# A nanobody against a DUF4287 domain-containing protein: CDR loops, two helices and a C-terminal tail

The target is a DUF4287 domain-containing protein, possibly one domain of it: MGLSPKEMETAIINNLPAKTGKSINEWFNVLLKENLASNKEMKACLKEKHQVGHFQAQTIVKMYLEQ

The starting binder is a nanobody, numbered sequentially along the chain: QVQLVESGGGLVQAGGSLRLSCAASGRTSNVLPIGWFRQAPGKEREIVGAINPVRGRTYYADSVRGRVTISRDYAQNTVYLQMNSLKPEDTAVYYCAAMQYSSRSGLRDESYYAYWGQGTQVTVSS

Predicted complex (target, then binder):
């Protein structure tokens, strides 16, 4: 295992178009339109409504809230 | 793919105010952090301030000490730099710039900005 946590995060971000059909910036626009209040609600929306995988949803929401 | 156009520069008397605009276009440009930079004659380009438009986080350089405000117009996809109490040392070419994607680090670091406007001149007379 050679990837640091930061390197894994970067890899997840770069692979979002292939894995989910949208770049991280496109997912930020989805979250903006949903106007959800919490980390849990945002992750659930991505996973349940948009079929985004667990690690992808976690990374998207983390980056969104760190803005 | 992302384009930035500054406007609003001009000649203003010391003590006056001026609002610069940065109109952004291009796919997902509405969620990119936007920074304002300036370069005075004979000096290195320096950050004035920045905004992350997703959650509104802002940064302001010490050199502008509460004299500037950065804000965003969602509908027009435009970021503004409101400058008050202008001084002759504020005379410079002002640039807006955007990052390629949002990141927690780098708001104040010029090397993180991928897209740049052509600049707009601000001249403050005594």
């Amino acid at each position: 295992m050679g990837l640091s946590p930061k390197e894994m995060e970067t890899a997840i971000i770069n692979n979002l178009p292939a894995k989910t059909g949208k770049s991280i910036n496109e997912w930020f626009n989805v979250l903006l339109k949903e106007n959800l209040a919490s980390n849990k609600e945002m992750k659930a929306c991505l996973k349940e409504k948009h079929q985004v995988g667990h690690f992808q949803a976690q990374t998207i929401v983390k980056m969104y809230l760190e803005q | 793919q992302v384009q930035l156009v500054e406007s609003g520069g001009g000649l203003v008397q010391a003590g006056g105010s001026l609002r610069l605009s940065c109109a952004a276009s291009g796919r997902t440009s509405n969620v990119l952090p936007i920074g304002w930079f300036r370069q005075a004659p004979g000096k290195e380009r320096e950050i004035v301030g920045a905004i992350n438009p997703v959650r509104g986080r802002t940064y302001y350089a010490d050199s502008v000490r509460g004299r500037v405000t950065i804000s965003r117009d969602y509908a027009q996809n435009t970021v503004y730099l409101q400058m008050n109490s202008l001084k002759p040392e504020d005379t410079a070419v002002y640039y807006c710039a955007a990052m390629q994607y949002s990141s927690r680090s780098g708001l104040r670091d010029e090397s993180y900005y991928a897209y740049w406007g052509q600049g707009t001149q601000v001249t403050v007379s005594s």

Structures and binding outcomes alike are predictions computed from modeled complexes of target and binder; none is a measurement.

## CDR3 and CDR2 at I24 and Q67

Q: The starting design is the current lead. Its Y101 sits in CDR3, and the first mutant carries Y101R, which trades an aromatic ring for a long, positively charged chain. How does predicted binding respond?

A: Predicted binding is weaker, so the lead keeps Y101. In the lead, the binder's Y101 packs against the target's I24. With R101 the model no longer settles on a dependable placement, so no new contacts can be read. A likely reason is that an apolar isoleucine offers nothing to pair with arginine's charge.

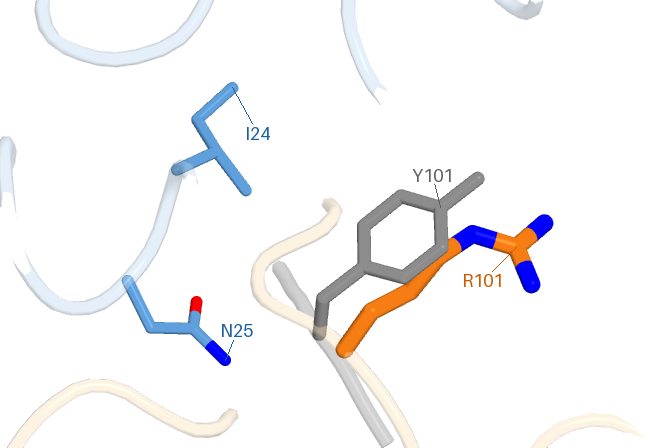
Y101R laid onto the earlier design's pose, with the old side chain in gray, the new one in orange and the target's I24 and N25 in blue. Each close-up shows one of several predicted models, with close polar atoms joined by dashes; only those that persist from model to model count as bonds in the text.

Q: In CDR2, the next mutant makes the replacement N52S. Serine is shorter than asparagine but still polar. Does the calculation notice?

A: Hardly: predicted binding is about the same, and N52 stays. The binder's N52 both hydrogen-bonds to and packs on the target's Q67. S52 keeps the packing and loses the hydrogen bond, while the neighboring P53 begins to pack on Q67. That new contact may make up for the lost bond.

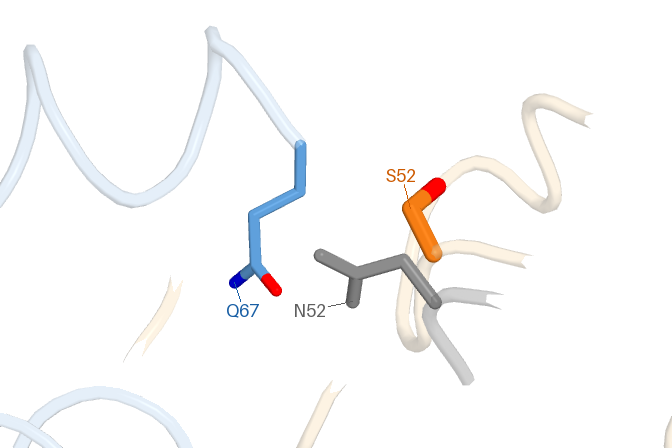
N52S beside the target's Q67.

Q: Two replacements now come together: V54I in CDR2, which adds one carbon to an apolar side chain, and S102L in CDR3, which turns a small polar residue into a larger apolar one. What is the combined effect?

A: The pair is strongly favored by the calculation, and both replacements are carried forward into a new lead. The binder's V54 packs on the target's Y64 and Q67; I54 keeps both contacts and adds a backbone-to-backbone hydrogen bond with Q67. At 102, serine's hydrogen bond to Q67 gives way to one made by leucine's backbone. There are costs: N52 loses its hydrogen bond to Q67, R57 its packing on Q67, and R104 its packing on E66. Extra apolar bulk beside Y64 may help, but the pair does not show how much each replacement contributes.

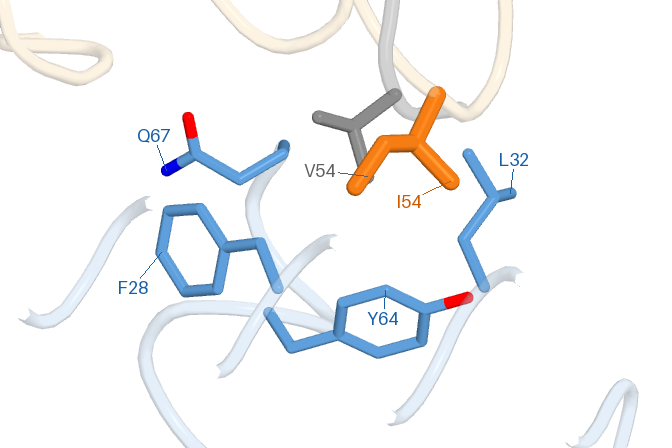
V54I with the target's F28, L32, Y64 and Q67.

## CDR1 and CDR2 around E26 and Y64

Q: The next mutant combines R27H in CDR1 with I54H in CDR2. One replacement weakens a positive charge, and the other puts a polar ring where an apolar chain was. Is the pair tolerated?

A: It is computed to be highly unfavorable, and the current lead stands. In that lead, the binder's R27 makes only slight contact with the target's E26, while I54 packs on Y64 and Q67 and shares the backbone hydrogen bond with Q67. The mutant yields no pose that can be trusted. Histidine's polarity may suit the apolar contact at 54 poorly, but this pair alone cannot say which replacement does the harm.

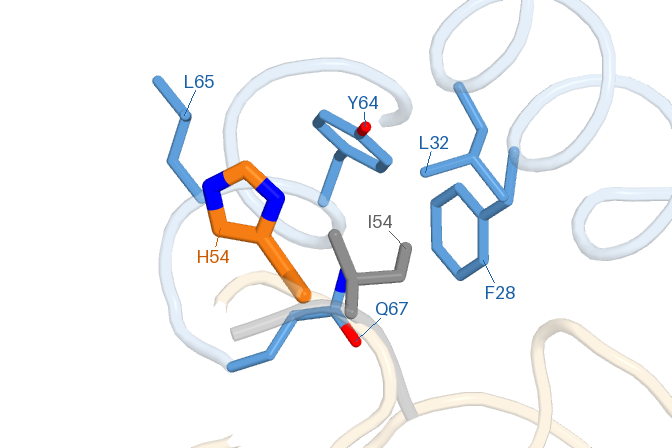
I54H with the target's F28, L32, Y64, L65 and Q67.

Q: What if I54L in CDR2 is paired with L102D in CDR3? Leucine has the same size and apolar character as isoleucine but a different shape; aspartate brings a negative charge.

A: Predicted binding is much weaker, and neither replacement is kept. The lead's I54 has the contacts just described, and its L102 makes a backbone hydrogen bond to the target's Q67. The model finds no reliable arrangement for the mutant. Either the changed shape or the new charge could be responsible, and the pair leaves that open.

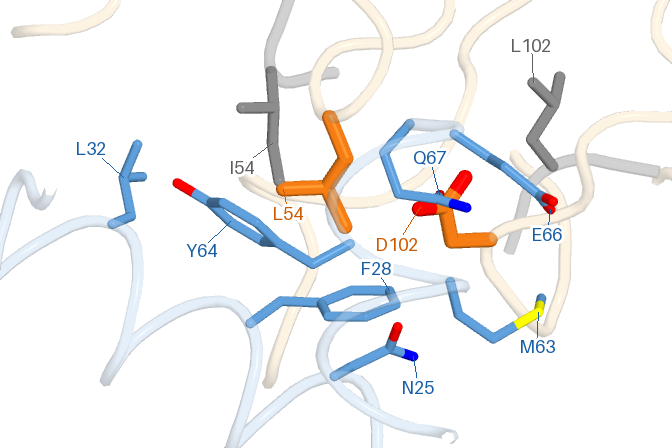
I54L and L102D laid onto the earlier design's pose, with the target's N25, F28, L32, M63, Y64, E66 and Q67.

## CDR1 along N25, F28 and N29

Q: T28 lies in CDR1. How does T28N, a swap between two polar side chains, fare?

A: Predicted binding is essentially unchanged, so T28 remains. The binder's T28 packs on the target's N25 and E26. N28 keeps both contacts and adds a hydrogen bond to N29. The contacts do not explain why that extra bond brings no predicted gain.

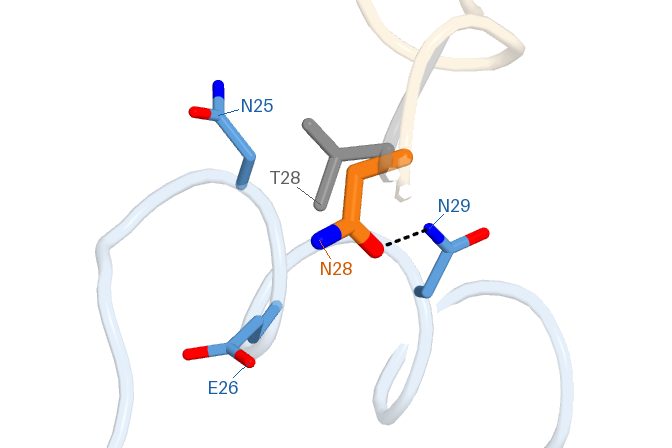
T28N with the target's N25, E26 and N29.

Q: Two positions along, the mutant N30G removes a side chain altogether. Does the loop manage without it?

A: Apparently not: the replacement is strongly disfavored by the calculation, and N30 is retained. In the lead, N30 hydrogen-bonds to the target's N29. Glycine has no side chain with which to replace that bond, which probably contributes to the loss of a well-defined pose.

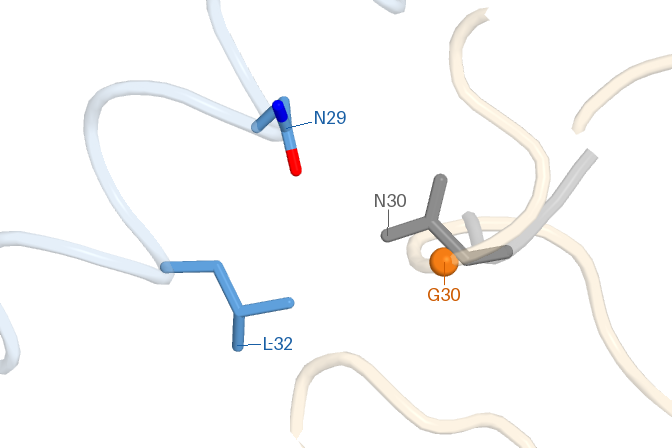
N30G with the target's N29 and L32.

Q: Next door, V31S replaces an apolar side chain with a slightly smaller, polar one. What follows?

A: Predicted binding is much weaker, and the lead keeps V31. That valine packs on the target's N25, F28 and N29. Once serine takes its place, the modeled complex loses its definition. Serine's polarity probably makes it a poorer neighbor for the aromatic F28.

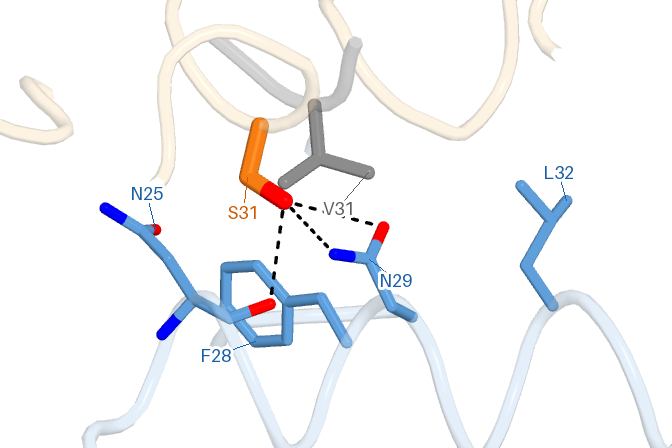
V31S with the target's N25, F28, N29 and L32.

Q: The following mutant keeps position 31 apolar but smaller, with V31A, and adds Y101F in CDR3, which removes only a hydroxyl from the ring. Is this gentler pair accepted?

A: No, it is computed to be highly unfavorable, and both original residues stay. V31 has the contacts listed above, and in this lead Y101 packs on the target's I13 and M63. No trustworthy pose emerges for the mutant. Alanine offers less surface for packing and phenylalanine lacks tyrosine's hydroxyl; either loss might matter, and they are not separated here.

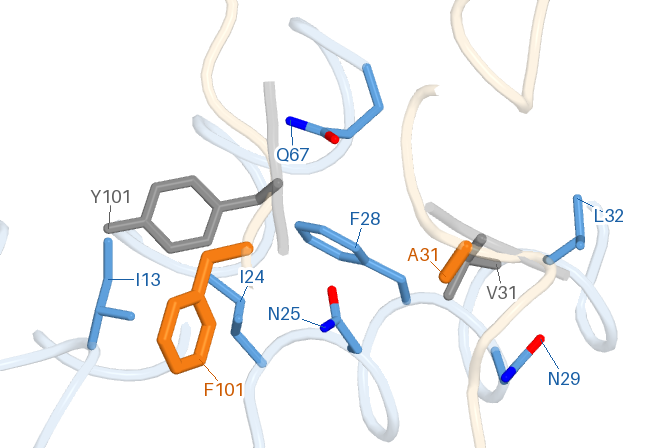
V31A and Y101F laid onto the earlier design's pose, with the target's I13, I24, N25, F28, N29, L32 and Q67.

## CDR2 and CDR1 near Q67 and N25

Q: Position 52 returns with N52T, which puts a branched, less polar side chain in CDR2. Does it behave as serine did?

A: It does better: predicted binding is stronger, and T52 enters the lead. Yet the binder's N52 packs on the target's Q67, while T52 only grazes it. The gain is therefore not explained by the contacts.

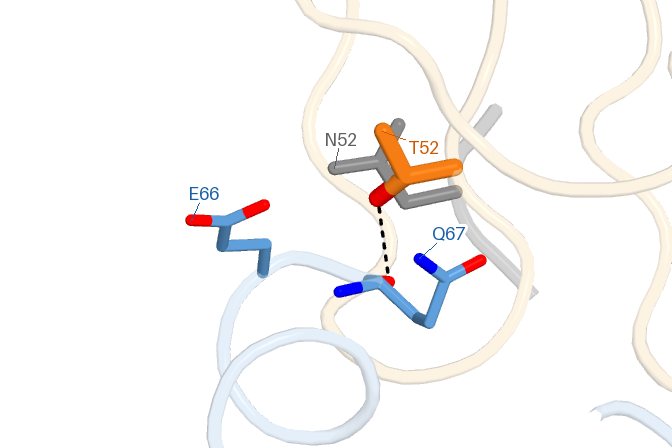
N52T with the target's E66 and Q67.

Q: The binder's own L32, in CDR1, is replaced in the mutant L32N, so an apolar side chain becomes a polar one. What does the model make of it?

A: The replacement is favored by the calculation, and N32 joins the lead. Leucine and asparagine alike make only marginal contact with the target's N25. Elsewhere, the binder's Y101 gains packing on F28, L102 loses its packing on Q67, and R104 now lies close to the like-charged K62. A polar residue may simply suit this polar neighbor better, though the contacts give only partial support.

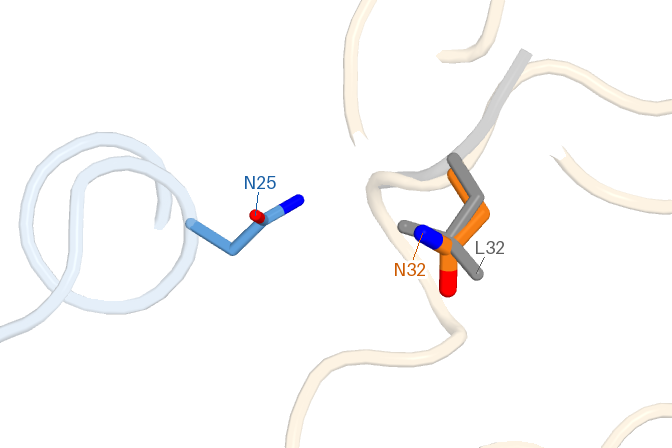
L32N with the target's N25.

## CDR3 and CDR2 between the helices and Q67

Q: Two neighboring CDR3 residues change in Y101V and L102V. Both new side chains are apolar, and both are smaller. Is apolar character enough?

A: Predicted binding is much weaker, and neither valine is carried forward. The lead's Y101 packs on four target residues, I13, I24, F28 and M63, whereas V101 holds no lasting contact. L102's backbone hydrogen bond to Q67 gives way to packing by V102, and T52 also packs on Q67. Q100 loses its backbone hydrogen bond to N25, and R104 no longer sits near K62. Valine is probably too small to fill tyrosine's place, though the two replacements are tested together.

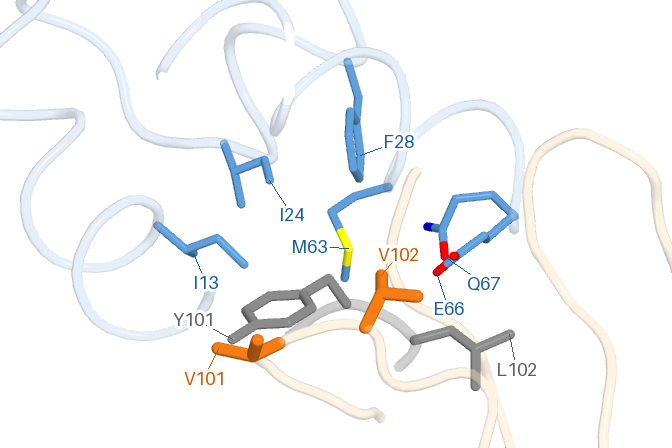
Y101V and L102V with the target's I13, I24, F28, M63, E66 and Q67.

Q: Would a larger apolar residue do at 101? This mutant has Y101L, together with L102K, which brings a positive charge.

A: The pair is strongly disfavored by the calculation, and the lead is unchanged. L101 keeps the packing on the target's M63 but loses I13, I24 and F28. K102 preserves the backbone hydrogen bond to Q67. Leucine lacks an aromatic ring, which may explain the lost packing, but lysine's share in the result is unknown.

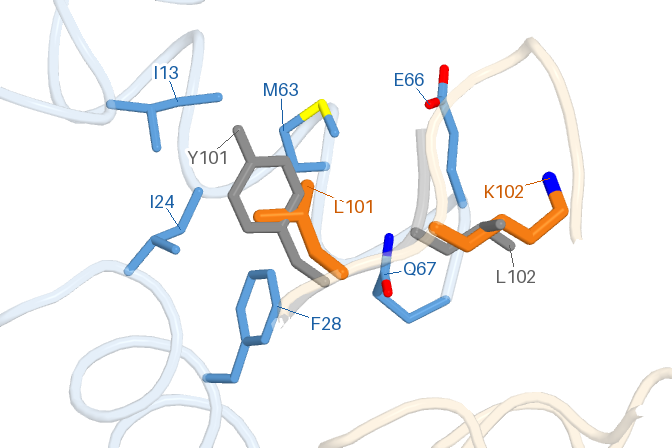
Y101L and L102K with the target's I13, I24, F28, M63, E66 and Q67.

Q: I54H now appears alone in CDR2. What does it do without R27H beside it?

A: By itself it is computed to be highly unfavorable, and I54 stays. In this lead, the binder's I54 packs on the target's L32, Y64 and Q67 and shares a backbone hydrogen bond with Q67. With H54 the model again reaches no dependable pose. Histidine's polarity is a plausible cause. This replacement is enough to produce a large loss, so the earlier pair says little about R27H.

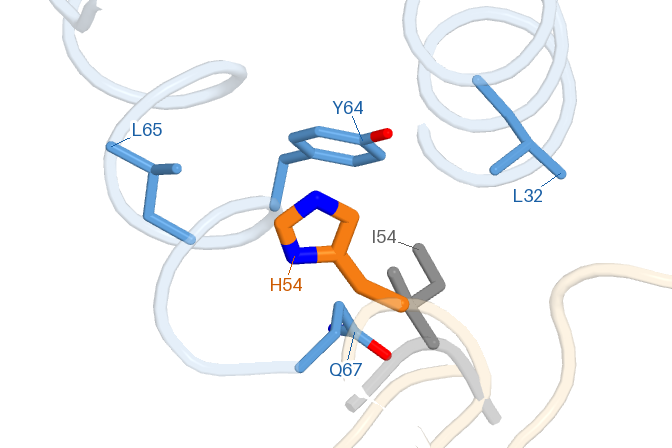
I54H with the target's L32, Y64, L65 and Q67.

Q: In CDR3, L102V comes with S103L, so one apolar side chain shrinks while a small polar one becomes larger and apolar. Where does the balance fall?

A: Predicted binding is about the same, and the lead keeps L102 and S103. V102 retains the backbone hydrogen bond to the target's Q67 and also packs on it. S103 only brushes M63 and E66, whereas L103 packs on M63. Valine at 102 thus seems tolerable, at least beside L103, which makes Y101V the likelier source of the earlier loss with L102V.

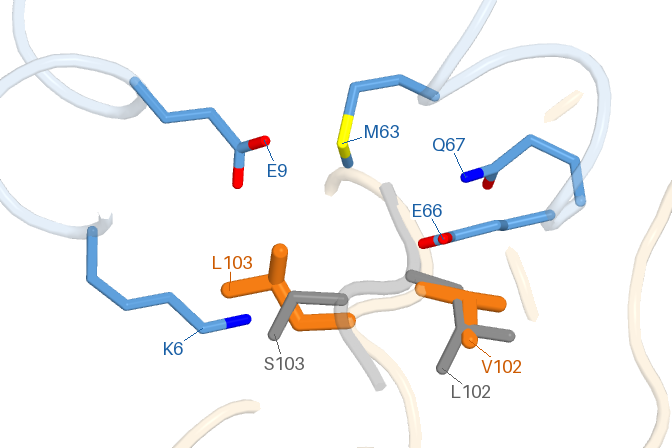
L102V and S103L with the target's K6, E9, M63, E66 and Q67.

Q: T52A trims the CDR2 side chain to a single methyl group. Does the smaller residue matter?

A: Scarcely: predicted binding is essentially unchanged, and T52 remains. Threonine and alanine both make only marginal contact with the target's Q67. Little contact is at stake, which fits the flat result.

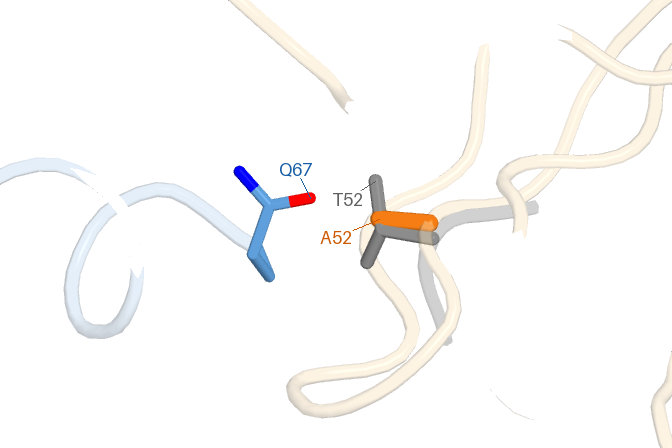
T52A with the target's Q67.

Q: Y101A removes the tyrosine's ring, while S103W introduces a large aromatic side chain two positions away in CDR3. Can one ring stand in for the other?

A: Not in the model: predicted binding is much weaker, and both replacements are dropped. A101 has no lasting contact, so the packing on the target's I13, I24, F28 and M63 disappears. W103 packs on Q67 and makes a backbone hydrogen bond to it, Y74 packs on the target's L32, and L102 packs on F28. Against this, L102 and Q100 lose their backbone hydrogen bonds to Q67 and N25, and R104 moves away from K62. Alanine is probably too small to replace the tyrosine, though W103 may contribute to the loss.

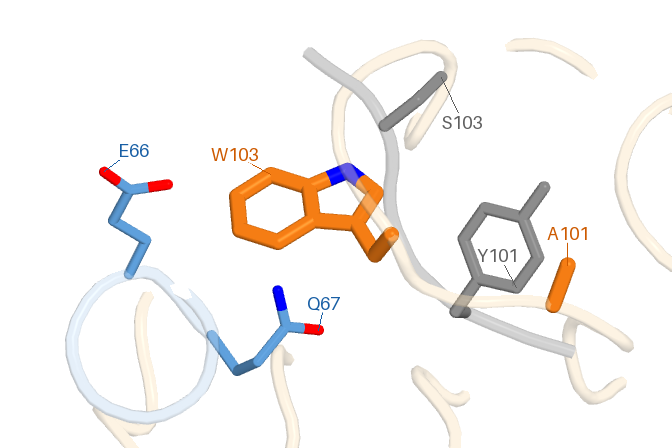
Y101A and S103W, with the old binder laid onto the new pose and the target's E66 and Q67 shown.

## The whole interface

The best design overall is the lead carrying V54I, S102L, N52T and L32N, and its predicted binding is much stronger than the starting design's: QVQLVESGGGLVQAGGSLRLSCAASGRTSNVNPIGWFRQAPGKEREIVGAITPIRGRTYYADSVRGRVTISRDYAQNTVYLQMNSLKPEDTAVYYCAAMQYLSRSGLRDESYYAYWGQGTQVTVSS

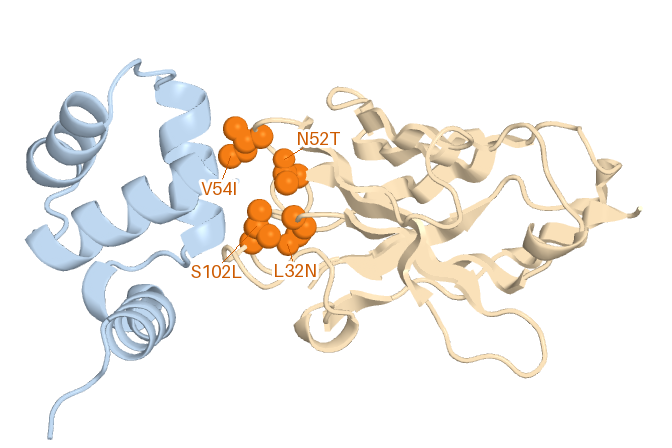
The whole final complex, with the target in pale blue, the binder in pale orange and the side chains that differ from the start as orange spheres.

What does this target want from a binder? The predictions favor an aromatic tyrosine at 101, set among the target's I13, I24, F28 and M63. Every replacement there accompanies a loss, although only arginine is tested alone. At 54 they favor isoleucine, packed on L32, Y64 and Q67; histidine alone is strongly disfavored, and leucine fails only in company with L102D.

In CDR1, the predictions favor valine at 31 against N25 and F28, and asparagine at 30 for its hydrogen bond to N29. Polar serine at 31 and bare glycine at 30 are best avoided. Position 28 accepts either threonine or asparagine, and asparagine is preferred to leucine at 32.

Other positions are more forgiving or less certain. At 52, threonine is favored over asparagine, while serine in place of asparagine and alanine in place of threonine change little. At 102, leucine's backbone hydrogen bond reaches Q67 and valine appears tolerable, but aspartate and lysine are seen only in losing pairs. The final model also shows R27 in a salt bridge with E26, and R55 and R57 hydrogen-bonding to the backbone of L65 and E66. These arginines look worth keeping, but none is tested alone.